# Designing a minibinder for an immunity protein 35 domain

The target is an immunity protein 35 domain-containing protein from Actinomycetes.

Target sequence: MAAERYRADSENGDHVADPSARTLTRLIATLDLADNTFVVIQPDDEDPDWFTSVVLLDPHTYEVERRDQRTSEHGKATMTNPATIAHDLTTWMTSRDLPDQPPRPTHFQNTP

Starting binder: QFVNVEEAAEAIEELMISKGFSKTSIEIVRRWLSSFERLVAKNGGISEDVVIDVLEELYDLVKETNDIGYIRARAAQLRRRIQRQ

This is the structural model for those sequences.
């Protein structure tokens, strides 16, 4: 099952195809208030149906956003742990690819 | 129509301020816009006209929506377009 479906793009121009949770942890942990404050992850499509992003707000705090046009889902959370954020995002992102989405738990997988 | 990258960047920032975007959102976009200025300044790099066209598209997007998350996602795609030249 090939999974070159997502791209992560950081403010500074770094990009990673199909980032693992470990790679996302690194991208988030290396965000910097001076010149690399966010990373966006979205499908590698011309007109993406969803995106998620992580924005560094201060040295210890991130704003995490999730948007899915198909479901009208839009959520924001303030989080502090890059590894927890990365795992949460990875779970959310891979659930976007499931052909049968409706029976998912509705607690959003927001368990940091 | 913008004359140069600096004018386009200033116009985007002013539009965001007038639409009431948060200070944090405006600062993030400002830094992102500064990365385009650096790309143009680098020798052998990118045509200023190409960057201006991208910034005009971004300006139009900011006119259409207050959704900073969507604006950032689209901006990342637009920069990738430039970098793939």
């Amino acid at each position: 099952m090939a999974a070159e479906r997502y791209r992560a793009d950081s403010e500074n121009g770094d990009h990673v195809a199909d980032p693992s949770a470990r790679t996302l942890t690194r991208l988030i942990a290396t965000l910097d208030l001076a010149d690399n404050t966010f990373v966006v992850i979205q499908p590698d499509d011309e007109d993406p149906d969803w995106f998620t992003s992580v924005v560094l707000l201060d040295p210890h705090t991130y704003e995490v956003e999730r948007r899915d046009q198909r479901t009208s889902e839009h959520g924001k959370a303030t989080m502090t742990n890059p590894a927890t954020i990365a795992h949460d995002l990875t779970t959310w992102m891979t659930s976007r690819d499931l052909p049968d989405q409706p029976p998912r738990p509705t607690h959003f997988q927001n368990t940091p | 129509q913008f004359v140069n990258v600096e004018e386009a960047a200033e116009a985007i920032e002013e539009l965001m301020i007038s639409k009431g975007f948060s200070k944090t959102s405006i600062e993030i976009v400002r830094r992102w816009l500064s990365s385009f200025e650096r790309l143009v300044a680098k020798n052998g790099g990118i045509s200023e006209d190409v960057v201006i066209d991208v910034l005009e598209e971004l300006y139009d997007l900011v006119k259409e929506t207050n959704d900073i998350g969507y604006i950032r996602a689209r901006a990342a795609q637009l920069r990738r377009r430039i970098q793939r030249q």

All structures and outcomes here are computed predictions, untested by experiment.

## Helix 4 and the target's strands

Q: The binder's Asp67 forms a salt bridge with target Arg67, near the like-charged Glu65, and its Ala76 rests on target Asp9. What follows from changing aspartate 67 to asparagine and alanine 76 to phenylalanine?

A: Predicted binding is far weaker, with no reliable placement of the binder. Losing the charge pair or fitting a rigid ring could be responsible.

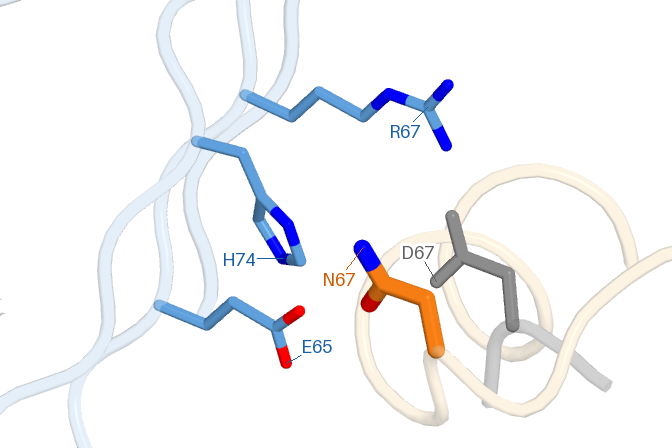
Aspartate 67 to asparagine near target Glu65, Arg67 and His74, with the old side chain gray, the new one orange and target residues blue. Each close-up shows one of several predicted models, with close polar atoms joined by dashes; a bond that most other predictions lack is treated as absent in the text.

Q: What about alanine 76 to methionine, beside target Asp9, together with lysine 23 to glutamate and glycine 44 to proline, both clear of the target?

A: This mutant scores above the start and becomes the working design. Met76 reaches target Phe38 and Val40 as well as Asp9, although binder Arg80 loses its hydrogen bond to target His15. Added hydrophobic packing is a plausible cause, but it is not tested alone.

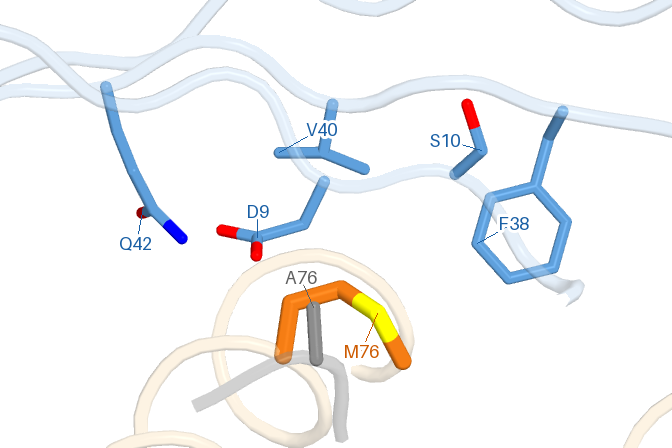
Alanine 76 to methionine near target Asp9, Phe38 and Val40.

Q: Binder Arg72 lies on target Phe38, Gln77 on Gln42 and Pro48, Arg79 hydrogen-bonds to the Ser10 and Glu11 backbone, and Arg84 pairs with Asp44 near Arg7. How do arginine 72 to valine, glutamine 77 to tyrosine, arginine 79 to lysine and arginine 84 to aspartate fare?

A: They are strongly disfavored by the calculation, which finds no dependable complex. Asp84 might repel target Asp44, though any of the edits could contribute.

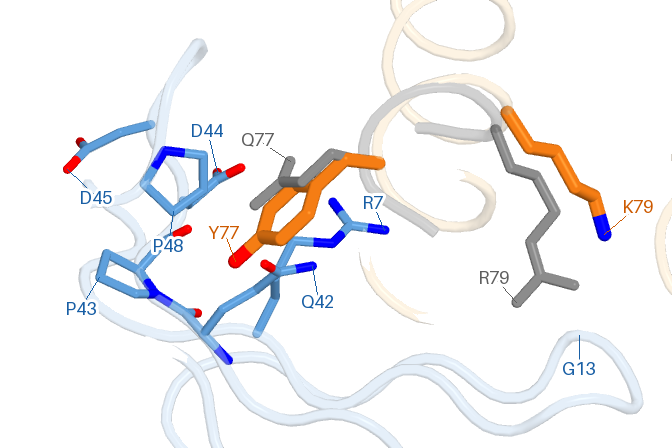
Arginine 79 to lysine and glutamine 77 to tyrosine, overlaid on the earlier pose near target Gly13, Gln42 and Pro48.

Q: Binder Arg31 pairs with target Glu11 and bonds to the Ala34 backbone, while Gln77 meets Gln42 and Pro48. What happens with arginine 31 to leucine and glutamine 77 to histidine?

A: The pair is predicted to weaken binding. Leu31 lies against target Glu11 and Asp35 but cannot offset their charge, a likely cost. His77 touches target Pro48 and bonds to the Glu46 backbone, which binder Arg74 releases.

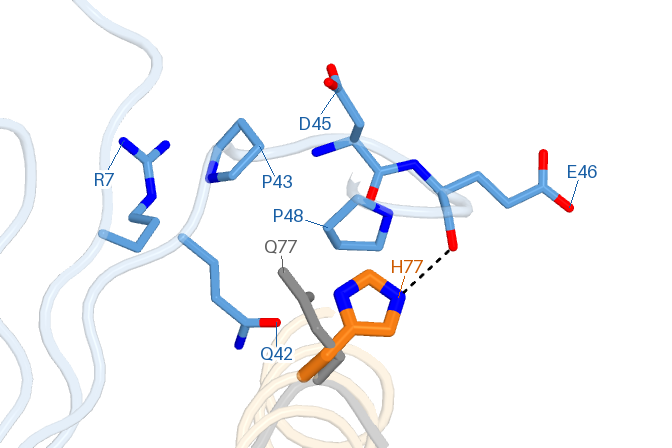
Glutamine 77 to histidine near target Gln42, Glu46 and Pro48.

Q: Binder Asp67 pairs with target Arg67, and Gly69 grazes Phe51 and Glu65. What is the effect of aspartate 67 to glutamate and glycine 69 to arginine?

A: The mutant scores far below the working design. Glu67 keeps the salt bridge, and Arg69 pairs with target Glu63 and Glu65. Repulsion from target Lys76 and the loss of binder Arg74's backbone bond may outweigh these gains.

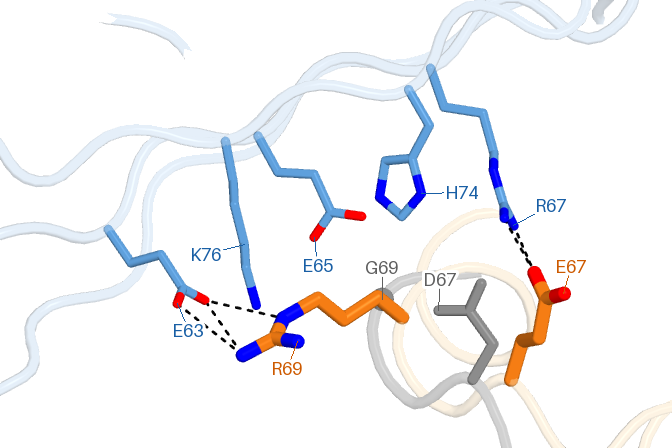
Glycine 69 to arginine and aspartate 67 to glutamate near target Glu63, Glu65, Arg67 and Lys76.

Q: Binder Arg72 covers target Phe38, while Ala73 touches Phe51 and bonds to Gln42 through its backbone. What do arginine 72 to proline and alanine 73 to leucine do?

A: Predicted binding is weaker. The binder slides, placing Pro72 on target Phe51 and Leu73 on Pro48, and binder Arg31 loses its salt bridge. Proline may distort the helix, or leucine may need too much room.

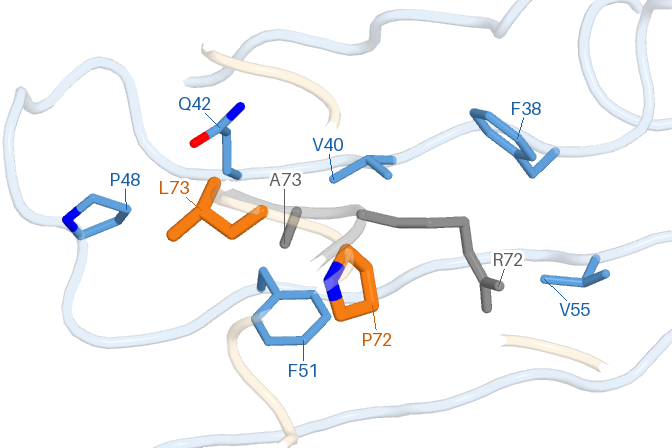
Alanine 73 to leucine and arginine 72 to proline near target Phe38, Pro48 and Phe51.

## The interface around target Arg7 and Phe51

Q: Binder Arg74 bonds to the target's Glu46 backbone, and Arg80 pairs with Glu4 while pressing on Arg7. How do arginine 74 to lysine and arginine 80 to asparagine compare?

A: Predicted binding is essentially unchanged, and the edits are not kept. Lys74 only brushes target Glu46, while Asn80 hydrogen-bonds to Arg7. Relieved repulsion may balance the lost interactions.

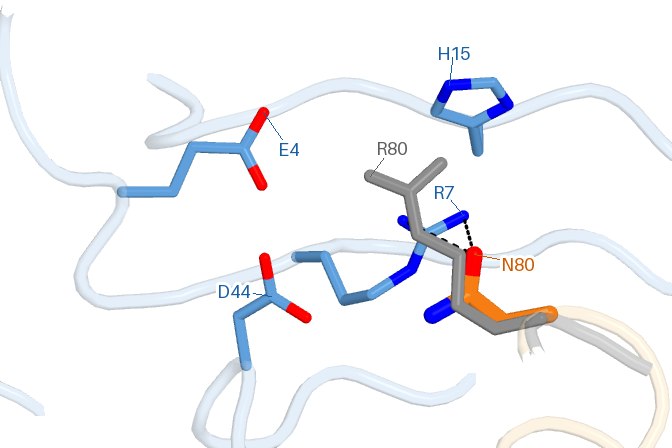
Arginine 80 to asparagine near target Glu4 and Arg7.

Q: With binder Arg72 on target Phe38 and Arg79 bonded to the Ser10 and Glu11 backbone, what comes of arginine 72 to glutamate and arginine 79 to histidine?

A: They are predicted to impair binding, and the binder docks differently. Glu72 bonds to target Gln42 but approaches Asp9, and His79 merely rests on Glu11. This acidic surface probably suits positive side chains better.

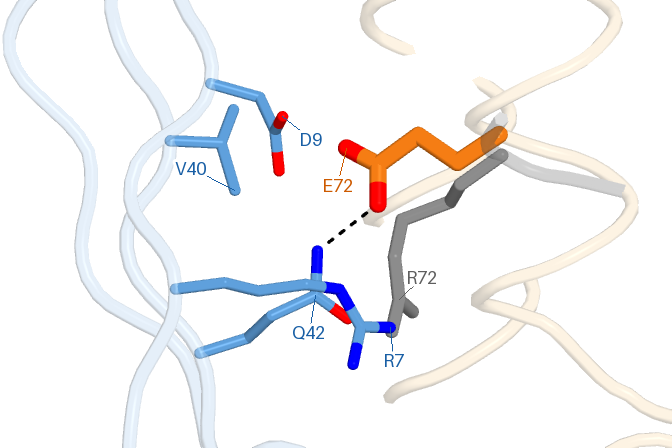
Arginine 72 to glutamate near target Asp9 and Gln42, with the old binder overlaid on the new pose.

Q: Binder Ser35 has no lasting contact, and Tyr70 skims target Phe51, Arg67 and Gln69. What results from serine 35 to glutamine and tyrosine 70 to leucine?

A: The calculation favors the pair, and both edits are kept. Gln35 bonds to the target's Glu11 backbone, and Leu70 settles against Phe51 and Arg67. Longer reach, snugger packing or both may explain the gain.

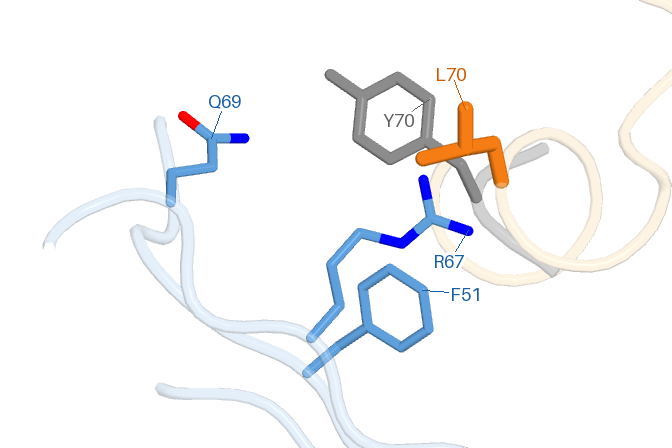
Tyrosine 70 to leucine near target Phe51, Arg67 and Gln69.

Q: Binder Ile28 lightly touches target Glu11, Thr37 and Phe38, and Arg80 now just grazes Arg7. What about isoleucine 28 to valine and arginine 80 to serine?

A: Predicted binding is stronger, so this becomes the working design. Val28 sits on target Phe38, Ser80 on Arg7, and binder Gln77 gains contact with Glu46. Smaller side chains may permit a closer fit.

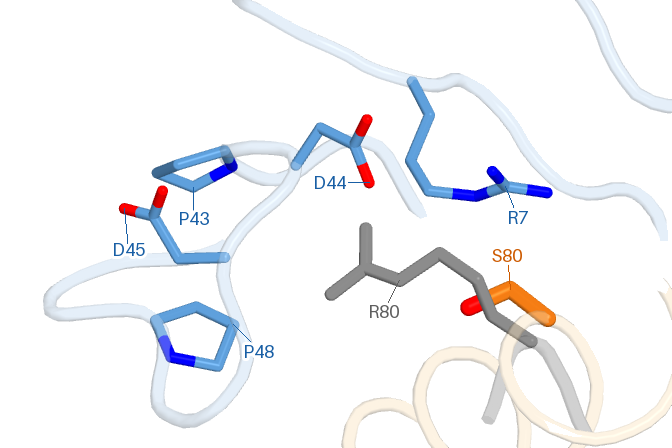
Arginine 80 to serine near target Arg7 and Asp44.

Q: Binder Gly69 brushes target Phe51 and Glu65, and Arg84 pairs with Asp44 near Arg7. How do glycine 69 to phenylalanine and arginine 84 to lysine perform?

A: They are predicted to improve binding and are carried forward. Lys84 preserves the salt bridge, and Phe69 spreads across target Phe51 to Ser53 and Glu65 to Arg67. That packing may help, although binder Trp32 leaves target Phe38 and Gln35 loses its backbone bond.

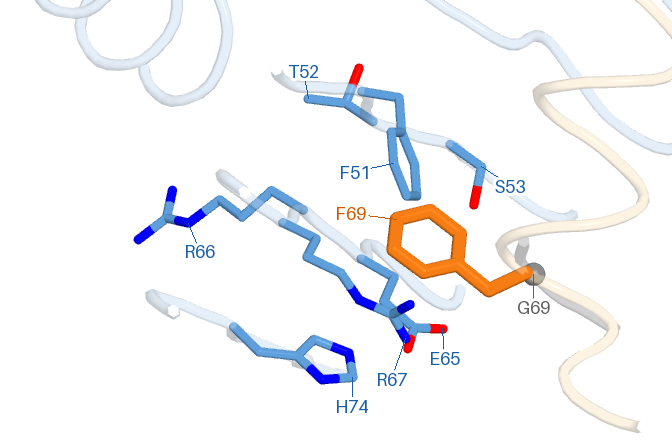
Glycine 69 to phenylalanine near target Phe51, Ser53, Glu65 and Arg67.

## Helices 2 and 4 around target Phe38

Q: Binder Gln35 touches target Asn12, and Met76 covers Asp9, Phe38 and Val40. What follows from glutamine 35 to leucine and methionine 76 to isoleucine?

A: The mutant scores far below the working design. Leu35 hardly reaches the target. Ile76 keeps methionine's partners, but the binder shifts and its Ala73 loses the bond to target Gln42. A branched side chain may fit less readily than flexible methionine.

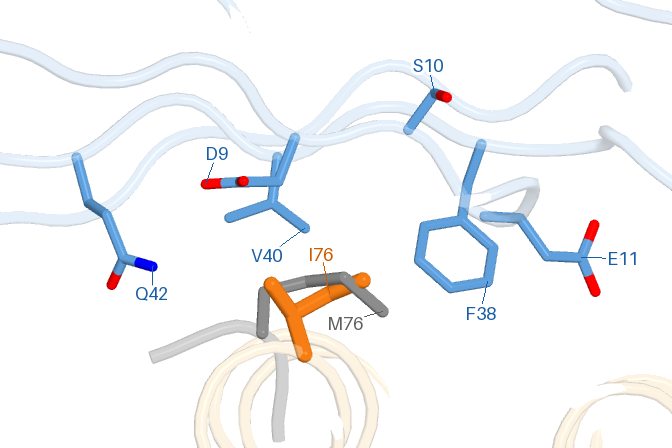
Methionine 76 to isoleucine near target Asp9, Phe38 and Val40.

Q: Binder Arg72 contacts target Phe38, and Ala73 contacts Gln42 and Phe51. What is expected from arginine 72 to leucine and alanine 73 to asparagine?

A: Predicted binding is weaker. Leu72 stays on target Phe38, and Asn73 lies against Val40 and Phe51 without the Gln42 bond. Binder Gln83 also lets go of target Arg7. A polar group on this hydrophobic patch, or the lost charge, may be costly.

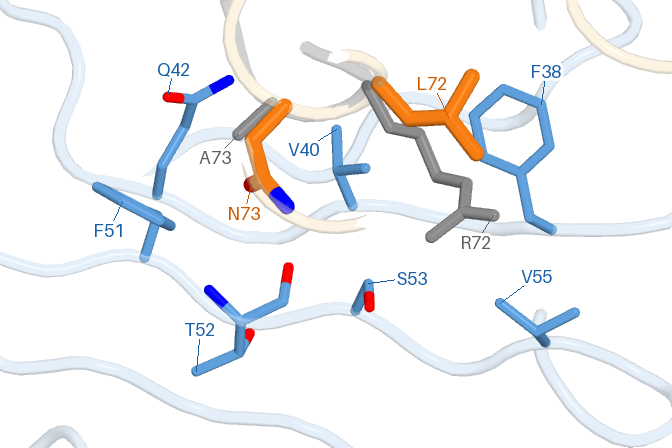
Alanine 73 to asparagine and arginine 72 to leucine near target Phe38, Val40 and Phe51.

Q: Binder Arg72 rests on target Phe38, and Arg74 now pairs with Asp47. How do arginine 72 to tyrosine and arginine 74 to phenylalanine fare?

A: They are heavily disfavored by the calculation, and no convincing pose emerges. Removing two positive charges facing an acidic target is a possible reason.

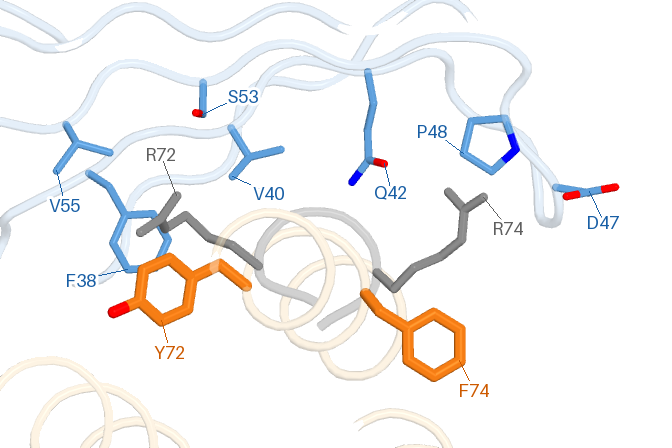
Arginine 72 to tyrosine and arginine 74 to phenylalanine near target Phe38 and Asp47.

Q: Binder Gln35 meets target Asn12, and Phe69 spans the Phe51 and Glu65 strands. What happens with glutamine 35 to alanine and phenylalanine 69 to tyrosine?

A: These edits are predicted to weaken binding greatly. Ala35 scarcely touches target Glu11. Tyr69 hydrogen-bonds to target Glu63 and Lys76, while binder Leu70 leaves Phe51. The repositioned ring or the missing glutamine may be responsible.

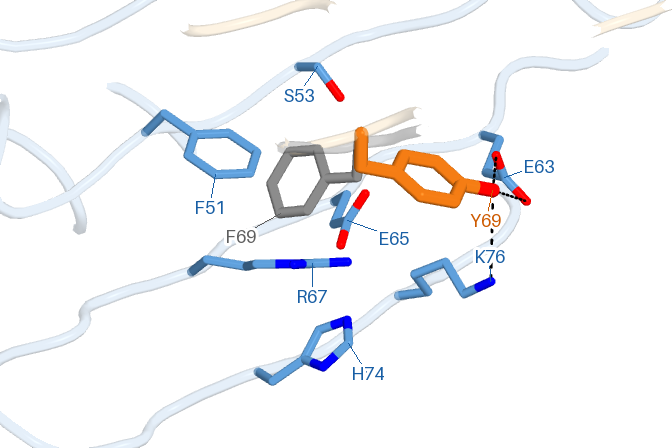
Phenylalanine 69 to tyrosine near target Phe51, Glu63 and Lys76.

Q: Binder Phe69 covers those same strands, while Ser47, Ile52 and Ile68 make no regular contact. What of phenylalanine 69 to glycine, serine 47 to threonine, isoleucine 52 to alanine and isoleucine 68 to methionine?

A: The mutant scores above the working design and replaces it. Gly69 barely meets the target, and the other edited residues remain clear of it. However, binder Arg31 engages target Ala34 and Asp35, and Gln35 regains the Glu11 backbone. Better seating of helix 2 may compensate for the ring, which is evidently dispensable here.

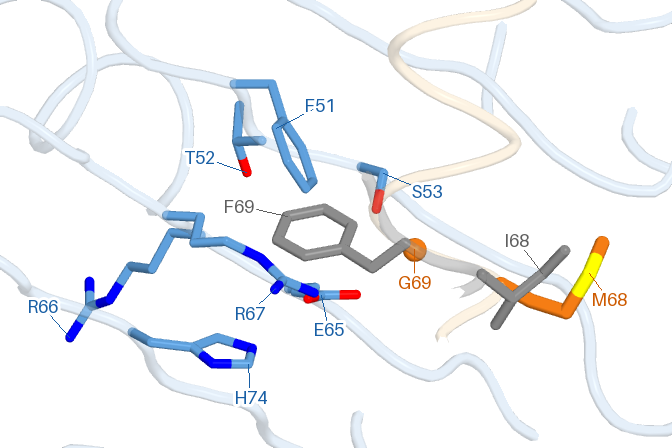
Phenylalanine 69 to glycine and isoleucine 68 to methionine near target Phe51, Glu65 and Arg67.

Q: Binder Arg31 engages target Glu11, Ala34 and Asp35, while Arg74 and Arg81 both hold Glu46. What do arginine 31 to isoleucine, arginine 74 to histidine and arginine 81 to glutamine do?

A: Predicted binding is much weaker, in a different orientation. Ile31 moves onto target Phe38, and His74 and Gln81 lose contact. The arginines probably anchor the binder to the acidic loops.

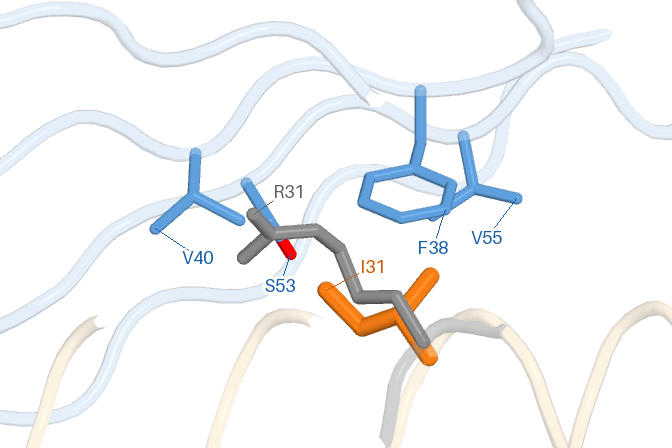
Arginine 31 to isoleucine near target Phe38, with the old binder overlaid on the new pose.

Q: Binder Val28 sits on target Phe38, and Gln83 hydrogen-bonds to Arg7. How do valine 28 to tryptophan and glutamine 83 to leucine compare?

A: They are predicted to impair binding severely. Trp28 still touches target Phe38, but Leu83 loses contact, and binder Arg31 and Gln35 lose their backbone bonds. The bulky ring may push helix 2 away.

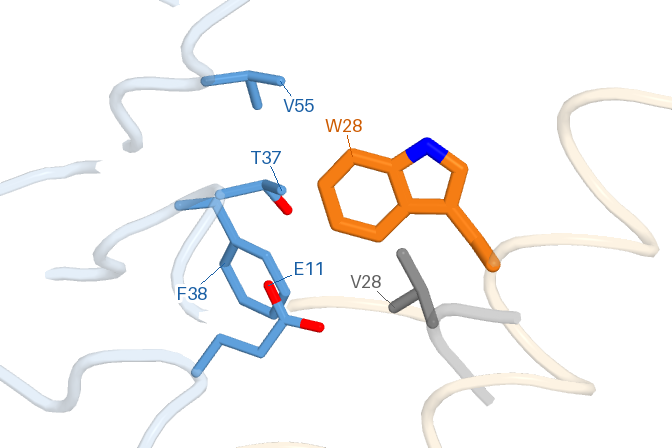
Valine 28 to tryptophan near target Glu11, Thr37 and Phe38.

Q: Binder Arg31 holds target Glu11, Ala34 and Asp35; Leu70 touches Arg67; Arg72 covers Phe38 and Val55; and Met76 covers Asp9, Phe38 and Val40. What results from arginine 31 to isoleucine, leucine 70 to lysine, arginine 72 to phenylalanine and methionine 76 to asparagine?

A: The mutant scores far below the working design and binds elsewhere on this face in the model. Ile31 lands on target Phe51 and Phe72 on Asp9 and Phe38, while Lys70 loses contact and Asn76 nearly does. Losing charged and hydrophobic anchors together probably unseats the binder.

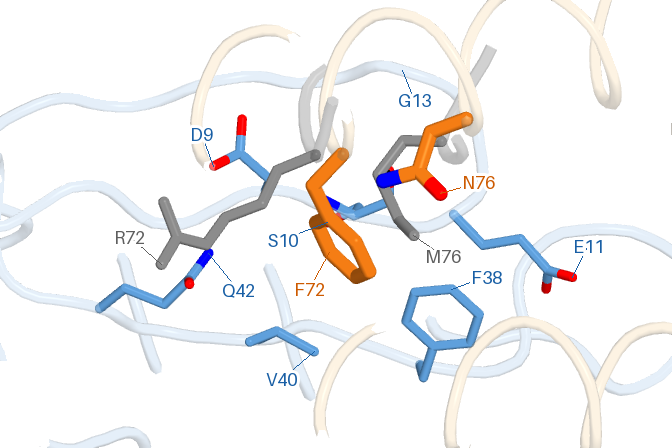
Methionine 76 to asparagine and arginine 72 to phenylalanine near target Asp9, Glu11 and Phe38, with the old binder overlaid on the new pose.

## The whole interface

The best design is the mutant that restores Gly69 and adds Thr47, Ala52 and Met68. It scores far above the start, with a confidently predicted interface.

Final binder: QFVNVEEAAEAIEELMISKGFSETSIEVVRRWLSQFERLVAKNPGITEDVVADVLEELYDLVKETNDMGLIRARAMQLRSRIQKQ

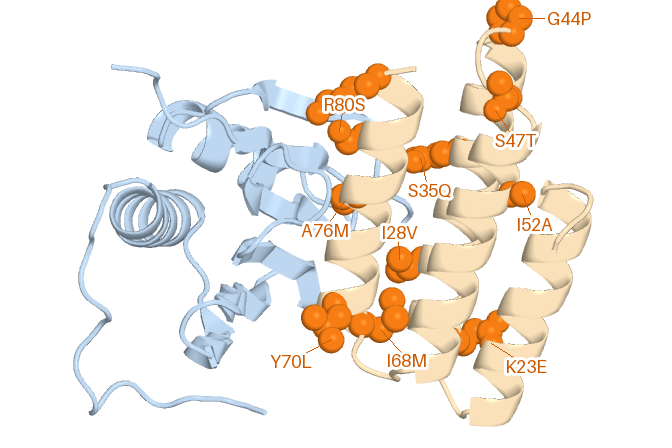
The final complex, with the target pale blue, the binder pale orange and side chains that differ from the start as orange spheres.

Because edits come in groups, preferences at single positions are inferences. The predictions favor a compact center on the target's Phe38, Val40 and Phe51, supplied by the binder's small Val28 and Ala73, flexible Met76 and long Arg72. Every mutant replacing Arg72 scores lower. Binder Leu70 and Asp67 offer packing and opposite charge to target Arg67.

Around this center, the predictions favor positive binder residues facing acidic ones on the target: Arg31 at Glu11, Arg79 at Asp9, Arg74 and Arg81 at Glu46, and Lys84 at Asp44. Neutral hydrogen-bonding groups complete the rim, with binder Gln35 and Gln77 on the target's backbone and Ser80 and Gln83 on its Arg7.

The predictions argue against hydrophobic replacements for the binder's arginines, acids at 72 or 84, and bulk at 28 or 73. Rings, branching or an amide at 76 also fare poorly. Position 69 accepts glycine or phenylalanine, whereas mutants with arginine or tyrosine there score far lower despite their new polar contacts.